Design review of a nanobody against a Dabb family protein

The target is a Dabb family protein from an Armatimonadota bacterium, possibly one domain of it: MIIHTVYFWMADTATESDRDQTVADCRELLTQVPTVRSLHAGTPADTPPRDVVDGSFGVGLTVIFDDVAGAAVYDTHPKHLEFIERNKHAWAKVVVYDVAA

The starting binder is a nanobody (VHH): QVQLQESGGGLVQAGGSLRLSCTYSGQGYVIDRGGWFRQAPGKERETVATIEIFSPSTQYADAVKGRFTISRDNAKDTVYLEMNSLKPEDTAVYYCASKEYGSTSPDPSNWGQGTQVTVSS

Computed backbone of the complex, before any changes:
């Protein structure tokens, strides 16, 4: 199993609507990739701040694949590229963590 | 395929400034890194500066640090090179290049045609 976790930091010029669009497009476009087993997207949770909690991101995304091959299909899939093209204007920084489980 | 279109080259006196622009386009194509490279007569092509499209990370050749600034505007699909305090040794053909998203190659995926920068003393 591959747990693909992504955090997006919004550009200084990005609006709340831009952030919400990134979340919506995660749910609408990325779920169309056939190798996606599950997907969860949202904004920083309203949990108590702690030194180890980095709440500075704007959008969080977690995608589950069966294996590396499924993640590779997702990476270059037309719906994934469409997601990037529609939203990249709003992002200052993107960080990816891939976990083998 | 992505197309890269360069602009902003020319002739400038030493100590002057130029701004190069590279606009990339292509249906269904995403880049994850942009860069500027240069080739002086009789020399190998060398990296000048690179910028990641999805992070603030930049890299510069030692010879240009403090004088050149690479930047990007993702809304315009454009990467810029601001060149200040230009020296005669900066004279070269400058190439825009990009690395396609998902590529594992260390080399750029696509190249512009090049633009001449000439710095006179």
């Amino acid at each position: 199993m591959i747990i693909h976790t992504v955090y997006f930091w919004m550009a200084d010029t990005a609006t709340e609507s831009d952030r919400d669009q990134t979340v919506a497009d995660c749910r609408e476009l990325l779920t169309q990739v056939p190798t996606v087993r599950s997907l969860h997207a949202g904004t920083p949770a309203d949990t108590p701040p702690r030194d180890v909690v980095d709440g500075s991101f704007g959008v969080g995304l977690t995608v589950i694949f069966d294996d590396v091959a499924g993640a590779a299909v997702y990476d270059t899939h037309p719906k994934h590229l469409e997601f990037i093209e529609r939203n990249k204007h709003a992002w200052a920084k993107v960080v990816v963590y891939d976990v083998a489980a | 395929q992505v197309q890269l279109q360069e602009s902003g080259g020319g002739l400038v006196q030493a100590g002057g400034s130029l701004r190069l622009s590279c606009t990339y386009s292509g249906q269904g194509y995403v880049i994850d890194r942009g860069g500027w490279f240069r080739q002086a007569p009789g020399k190998e092509r060398e990296t000048v500066a690179t910028i990641e499209i999805f992070s603030p990370s930049t890299q510069y050749a030692d010879a240009v640090k403090g004088r050149f600034t690479i930047s990007r505007d993702n809304a315009k699909d454009t990467v810029y090179l601001e060149m200040n305090s230009l020296k005669p040794e900066d004279t070269a053909v400058y190439y825009c290049a990009s690395k396609e998203y998902g590529s594992t190659s260390p080399d750029p995926s696509n190249w512009g045609q090049g633009t001449q920068v000439t710095v006179s003393s």

Residues are numbered sequentially along each chain, not by an antibody scheme. All structures and outcomes here come from computation, not from measurement.

The site has a helical part, made of target Asp75, His80, Leu81, Ile84, Glu85, Lys88 and His89, and continues through loop residue Trp91 to a strand carrying Ala92, Lys93 and Val94. On the helical side of the starting model, binder Val30 in CDR1 rests against target Leu81, Ile84 and Glu85. Binder Tyr101 in CDR3 lies against target Asp75, His80 and Ile84 and hydrogen-bonds to Asp75. Binder framework residue Asp77 forms a salt bridge with target Lys88, while sitting near the like charge of Glu85.

Toward the strand, binder Phe54 in CDR2 contacts target Ile84, Trp91 and Val94, and its backbone hydrogen-bonds to that of Val94. Binder Pro56 leans on target Lys93, and binder Arg72, in the framework, donates a hydrogen bond to the backbone of target Ala92.

Each round is built on and compared with the reference, meaning the best design so far, which is initially the starting nanobody.

1. The substitutions p.Phe54Tyr/p.Pro56Phe change two CDR2 residues: Phe54, which sits against target Ile84, Trp91 and Val94, and Pro56, which meets target Lys93. The predicted effect is negative, and the starting design remains the reference. The variant has no reliable placement on the target, so its contacts cannot be read. A hydroxyl may be unwelcome in the hydrophobic patch, or a large ring at position 56 may crowd the strand, but this round cannot separate the two.

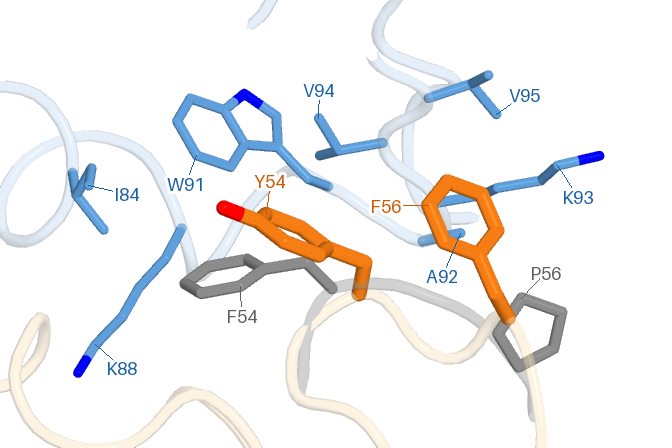
The p.Phe54Tyr/p.Pro56Phe variant is laid onto the earlier pose, with old side chains in gray, new ones in orange, and target residues including Ile84, Trp91, Lys93 and Val94 in blue. Dashes in these pictures mark polar contacts in a single prediction; some don't hold up in repeat predictions, and the text doesn't count them.

2. In CDR3, p.Tyr101Ala removes the side chain that covers target Asp75, His80 and Ile84 and hydrogen-bonds to Asp75. This has a negative predicted effect and is not kept. No convincing complex emerges. Alanine offers neither a broad packing surface nor a side-chain hydrogen bond, and losing both probably deprives CDR3 of its hold on the helical side.

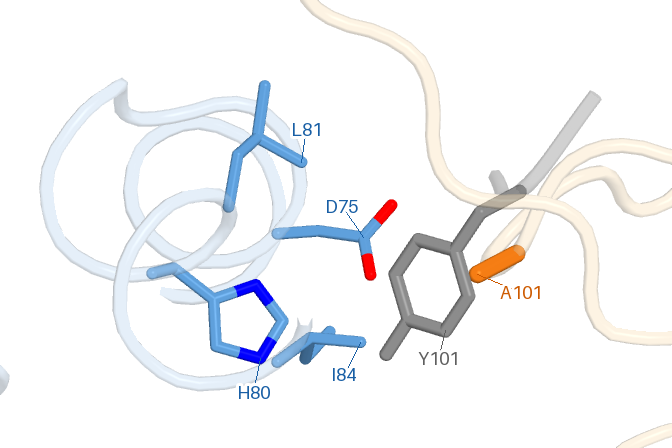
The p.Tyr101Ala substitution is shown with target Asp75, His80, Leu81 and Ile84.

3. With p.Val30Ile, the CDR1 residue touching target Leu81, Ile84 and Glu85 grows by one carbon. The predicted effect is neutral, so the reference keeps valine. Ile30 still meets Leu81 and Ile84 but no longer Glu85. Both side chains are branched and hydrophobic, and they appear to serve this helical surface about equally well.

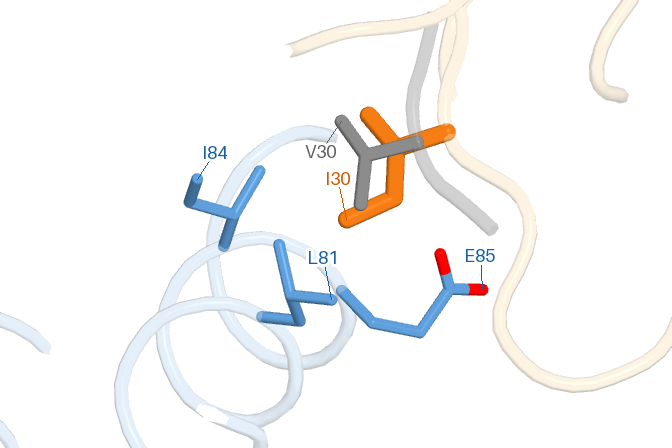
The p.Val30Ile substitution is shown beside target Leu81, Ile84 and Glu85.

4. The pair p.Val30Ile/p.Pro56Ala repeats that change opposite target Leu81, Ile84 and Glu85 and also replaces the proline resting on target Lys93. Here the predicted effect is positive, and both substitutions enter the reference. Ile30 contacts Leu81 and Ile84, while Ala56 has no lasting contact with the target. Since Ile30 alone is neutral, the gain seems to involve Ala56, by itself or in combination. Removing the proline ring may let CDR2 relax, though no new contact accounts for the result.

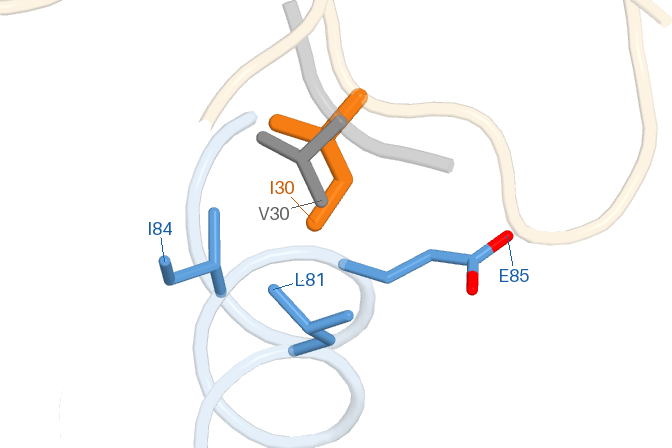
The p.Val30Ile part of the pair is shown with target Leu81, Ile84 and Glu85.

5. The substitution p.Ser55Tyr puts a large aromatic residue in CDR2, where serine only grazes target Lys93 and Val94. Its predicted effect is strongly negative, and serine stays. The binder can no longer be placed with confidence. Position 55 adjoins the backbone hydrogen bond between binder Phe54 and target Val94, so a bulky group here plausibly holds the two backbones apart.

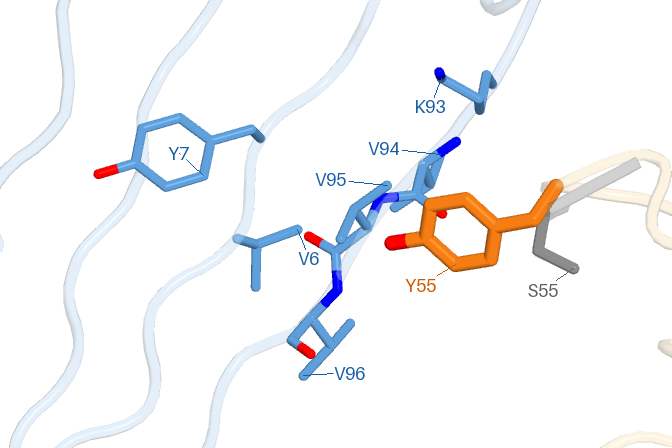
The p.Ser55Tyr variant is laid onto the earlier pose, near target Val6, Tyr7 and Lys93 through Val96.

6. In p.Ala56Pro/p.Glu100Lys, proline returns to CDR2 and a CDR3 charge is reversed, at two positions with no stable target contact in the reference. Together they are neutral in predicted effect, and the reference retains Ala56 and Glu100. Pro56 regains its contact with target Lys93, while Lys100 finds no steady partner. Each change may matter little, or the two may cancel, so any advantage of alanine over proline at position 56 remains tentative.

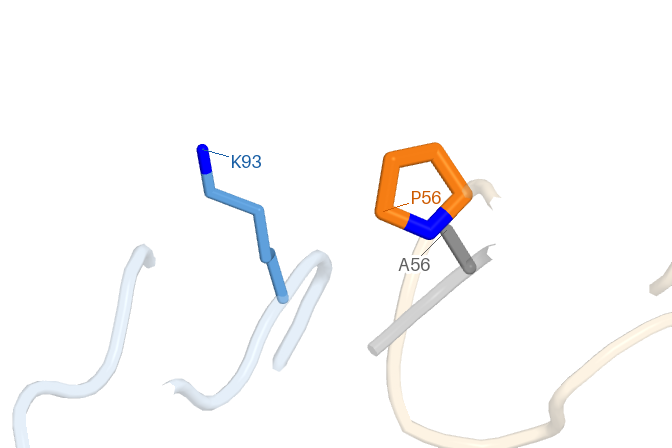
The p.Ala56Pro part of the pair is shown next to target Lys93.

7. The substitution p.Gly102Asp adds an acidic side chain in CDR3, where glycine makes glancing contact with target Thr76. The predicted effect is negative by a wide margin, and glycine is retained. Modelling yields no dependable bound arrangement. The carboxylate may be repelled by nearby target Asp75, or the loop may need the small size and backbone freedom of glycine to position binder Tyr101.

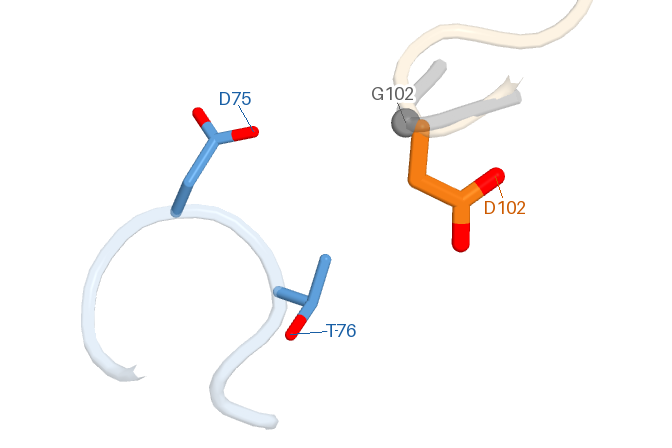
The p.Gly102Asp substitution is shown with target Asp75 and Thr76.

8. With p.Tyr101His, a smaller, more polar ring replaces the tyrosine, which in the current reference hydrogen-bonds to target Asp75 and lies against Asp75, His80, Leu81 and Ile84. A strongly negative predicted effect leaves the reference unchanged. The variant has no well-defined position on the target. Aromatic character alone appears insufficient: histidine has a shorter reach toward Asp75 and less hydrophobic surface to offer Leu81 and Ile84.

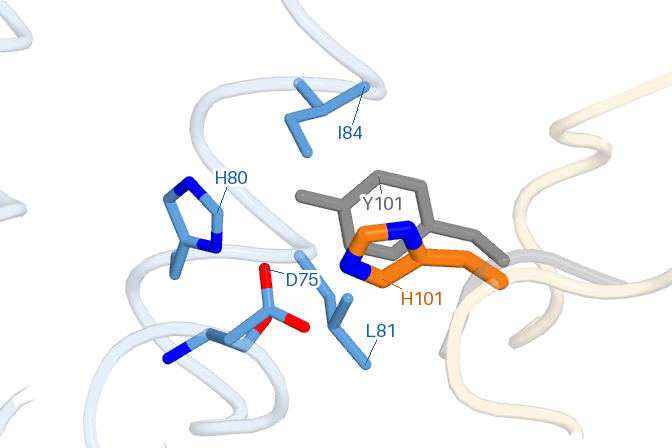
The p.Tyr101His variant is overlaid on the earlier pose, with target Asp75, His80, Leu81 and Ile84.

9. In CDR1, p.Gly28Val places a branched side chain on a residue that has no consistent contact with the target. The predicted effect is strongly negative, and the substitution is dropped. No trustworthy complex is obtained, and the contacts do not explain why. Glycine can adopt backbone angles that valine disfavors, so one possibility is that CDR1 changes shape and displaces binder Ile30.

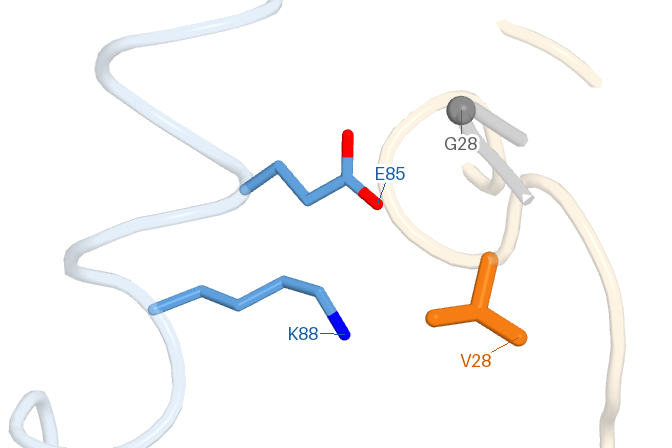
The p.Gly28Val variant is laid onto the earlier pose, with target Glu85 and Lys88.

10. The substitution p.Phe54Pro replaces the CDR2 residue that nestles among target Ile84, Trp91 and Val94 and pairs with the Val94 backbone. Its predicted effect is large and negative, so Phe54 remains. The binder's placement becomes uncertain. Proline lacks the aromatic ring, has no amide hydrogen to donate and restricts the backbone, so it could disrupt both the packing and the pairing with the strand.

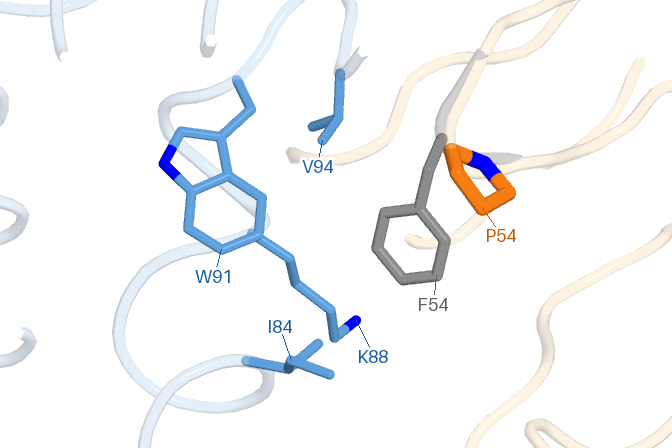
The p.Phe54Pro variant is superposed on the earlier pose, among target Ile84, Lys88, Trp91 and Val94.

11. The pair p.Phe54Ser/p.Tyr101Arg exchanges two aromatic residues, one facing target Ile84, Trp91 and Val94 and the other facing target Asp75, His80, Leu81 and Ile84. The combined predicted effect is strongly negative, and neither is carried forward. There is no reliable pose to inspect. Serine is probably too small and polar for the hydrophobic patch, and arginine, although it could in principle pair with Asp75, may pack poorly in place of a ring. The share of the loss due to each is unknown.

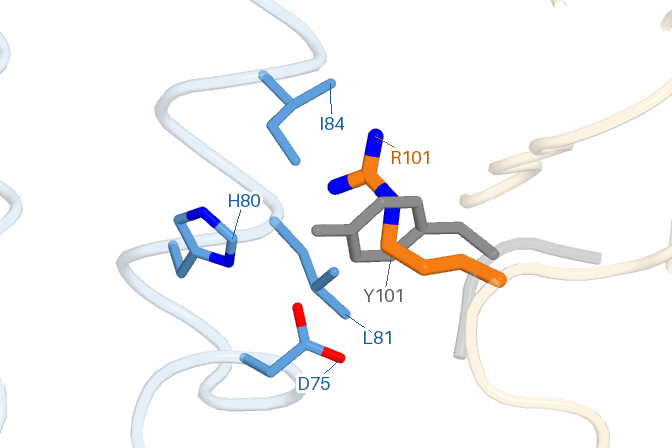
The p.Tyr101Arg part of the pair is laid onto the earlier pose, with target Asp75, His80, Leu81 and Ile84.

12. With p.Ser55Ala, the CDR2 residue that brushes target Lys93 and Val94 loses its hydroxyl. The predicted effect is positive, and Ala55 joins Ile30 and Ala56 in the reference. Alanine touches the same two residues just as lightly, so added contact is not the explanation. A plain methyl group may suit this close approach better than a hydroxyl that must shed water without gaining a good partner.

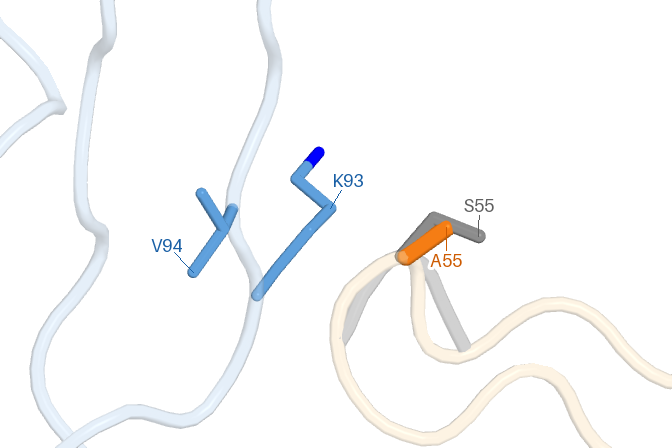
The p.Ser55Ala substitution is shown beside target Lys93 and Val94.

13. The substitution p.Asp107Glu lengthens an acidic CDR3 side chain that has no regular contact with the target. The predicted effect is essentially nil, and Asp107 stays. Glu107 does not engage the target either. An unchanged charge at a position outside the interface probably gives the complex little to respond to.

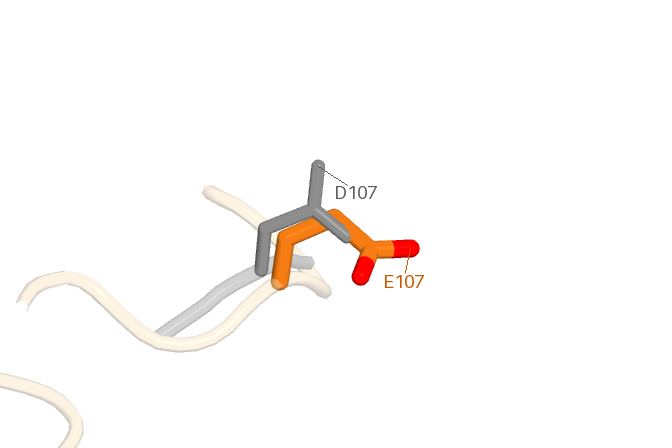
The p.Asp107Glu substitution is shown with no target residue close enough to draw.

14. In CDR1, p.Ile30Phe puts an aromatic ring where isoleucine meets target Leu81 and Ile84. This proves strongly negative in predicted effect, and the reference keeps Ile30. Phe30 still contacts both residues, so the loss is not a matter of missing partners. Since valine and isoleucine perform alike here, the likely issue is shape, with the larger, rigid ring fitting the helix less well than a compact aliphatic group.

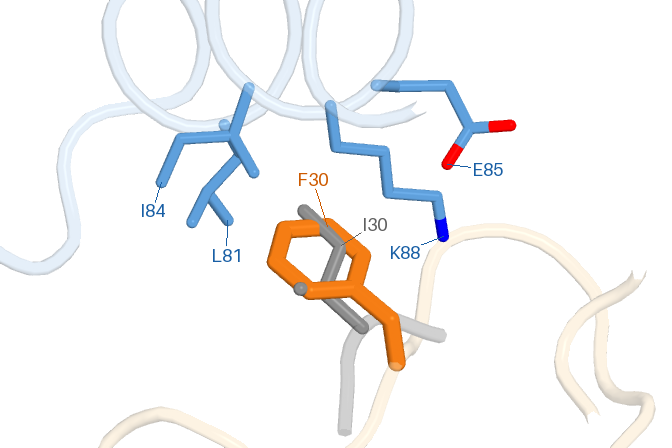
The p.Ile30Phe substitution is shown with target Leu81, Ile84, Glu85 and Lys88.

15. The substitution p.Lys99Arg swaps one basic residue for another at a CDR3 position without a steady target partner. A positive predicted effect brings Arg99 into the reference. Arginine likewise makes no persistent contact with the target, leaving the gain unexplained at the interface. Its guanidinium group might help organize CDR3 through interactions within the binder.

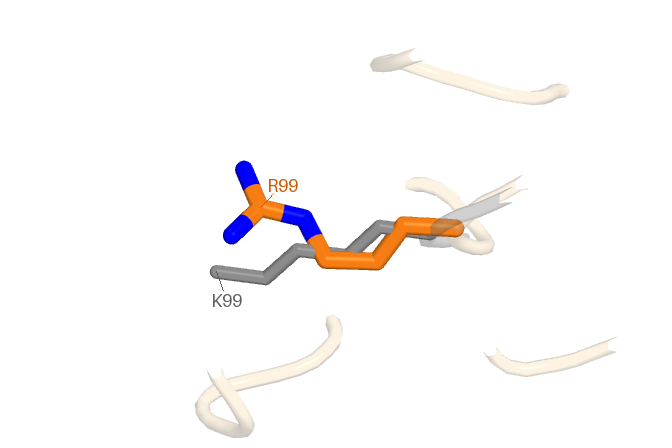
The p.Lys99Arg substitution is shown without target residues, as none lies near enough.

16. With p.Ala55Thr, a branched, hydroxyl-bearing side chain replaces the alanine that skims target Lys93 and Val94. The predicted effect is sharply negative, so Ala55 is kept. Thr55 still touches both residues lightly, but the binder shifts on the target. Taken with the serine and tyrosine results, this suggests a tight spot that favors a very small, nonpolar residue, where even one branch can move the binder.

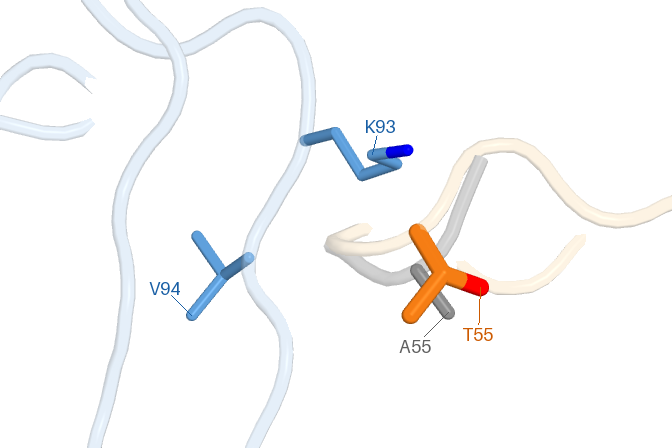
The p.Ala55Thr substitution is shown next to target Lys93 and Val94.

17. The substitution p.Thr104Arg introduces a long, basic side chain in CDR3, where threonine has no sustained target contact. The predicted effect is positive, and this variant becomes the reference. Arg104 has no stable contact of its own, but elsewhere binder framework residue Asn74 gains a hydrogen bond to the backbone of target Lys88. The benefit therefore seems indirect, perhaps through a subtle change in seating or long-range attraction to the acidic target.

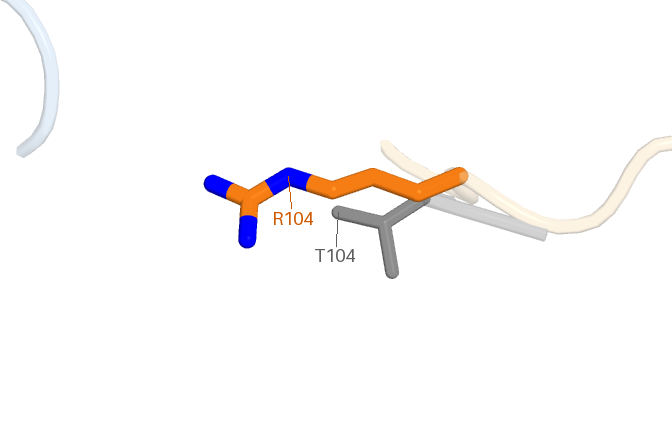
The p.Thr104Arg substitution is shown with no target residue in drawing range.

The best design overall carries p.Val30Ile/p.Ser55Ala/p.Pro56Ala/p.Lys99Arg/p.Thr104Arg. Relative to the start, the predicted effect is strongly positive, and the interface is modelled with confidence.

Its sequence is: QVQLQESGGGLVQAGGSLRLSCTYSGQGYIIDRGGWFRQAPGKERETVATIEIFAASTQYADAVKGRFTISRDNAKDTVYLEMNSLKPEDTAVYYCASREYGSRSPDPSNWGQGTQVTVSS

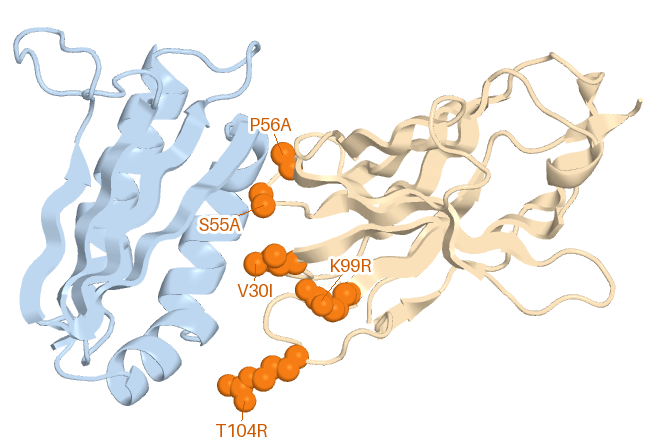
The whole final complex is shown with the target in pale blue, the binder in pale orange, and the side chains that differ from the start as orange spheres.

For this target, the predictions favor a binder that surrounds target Ile84 with hydrophobic side chains from all three CDRs. Binder position 54 suits phenylalanine, which also reaches target Trp91 and Val94 and makes a backbone hydrogen bond to Val94. Position 101 suits tyrosine, which spans target His80 and Leu81 and hydrogen-bonds to Asp75. Position 30 suits a compact aliphatic residue, isoleucine or valine, against target Leu81 and Ile84. Around this core, binder Arg72 and Asn74 hydrogen-bond to the backbones of target Ala92 and Lys88, and binder Asp77 forms a salt bridge with Lys88, although no round tests these framework residues.

Beside the main contacts, the predictions favor small binder residues: alanine at 55, glycine at 28 and 102 and, less certainly, alanine at 56. They also favor arginine at 99 and 104, apparently for indirect reasons. They disfavor phenylalanine at 30, proline at 54, bulk or branching at 55, alanine or histidine at 101, valine at 28 and aspartate at 102.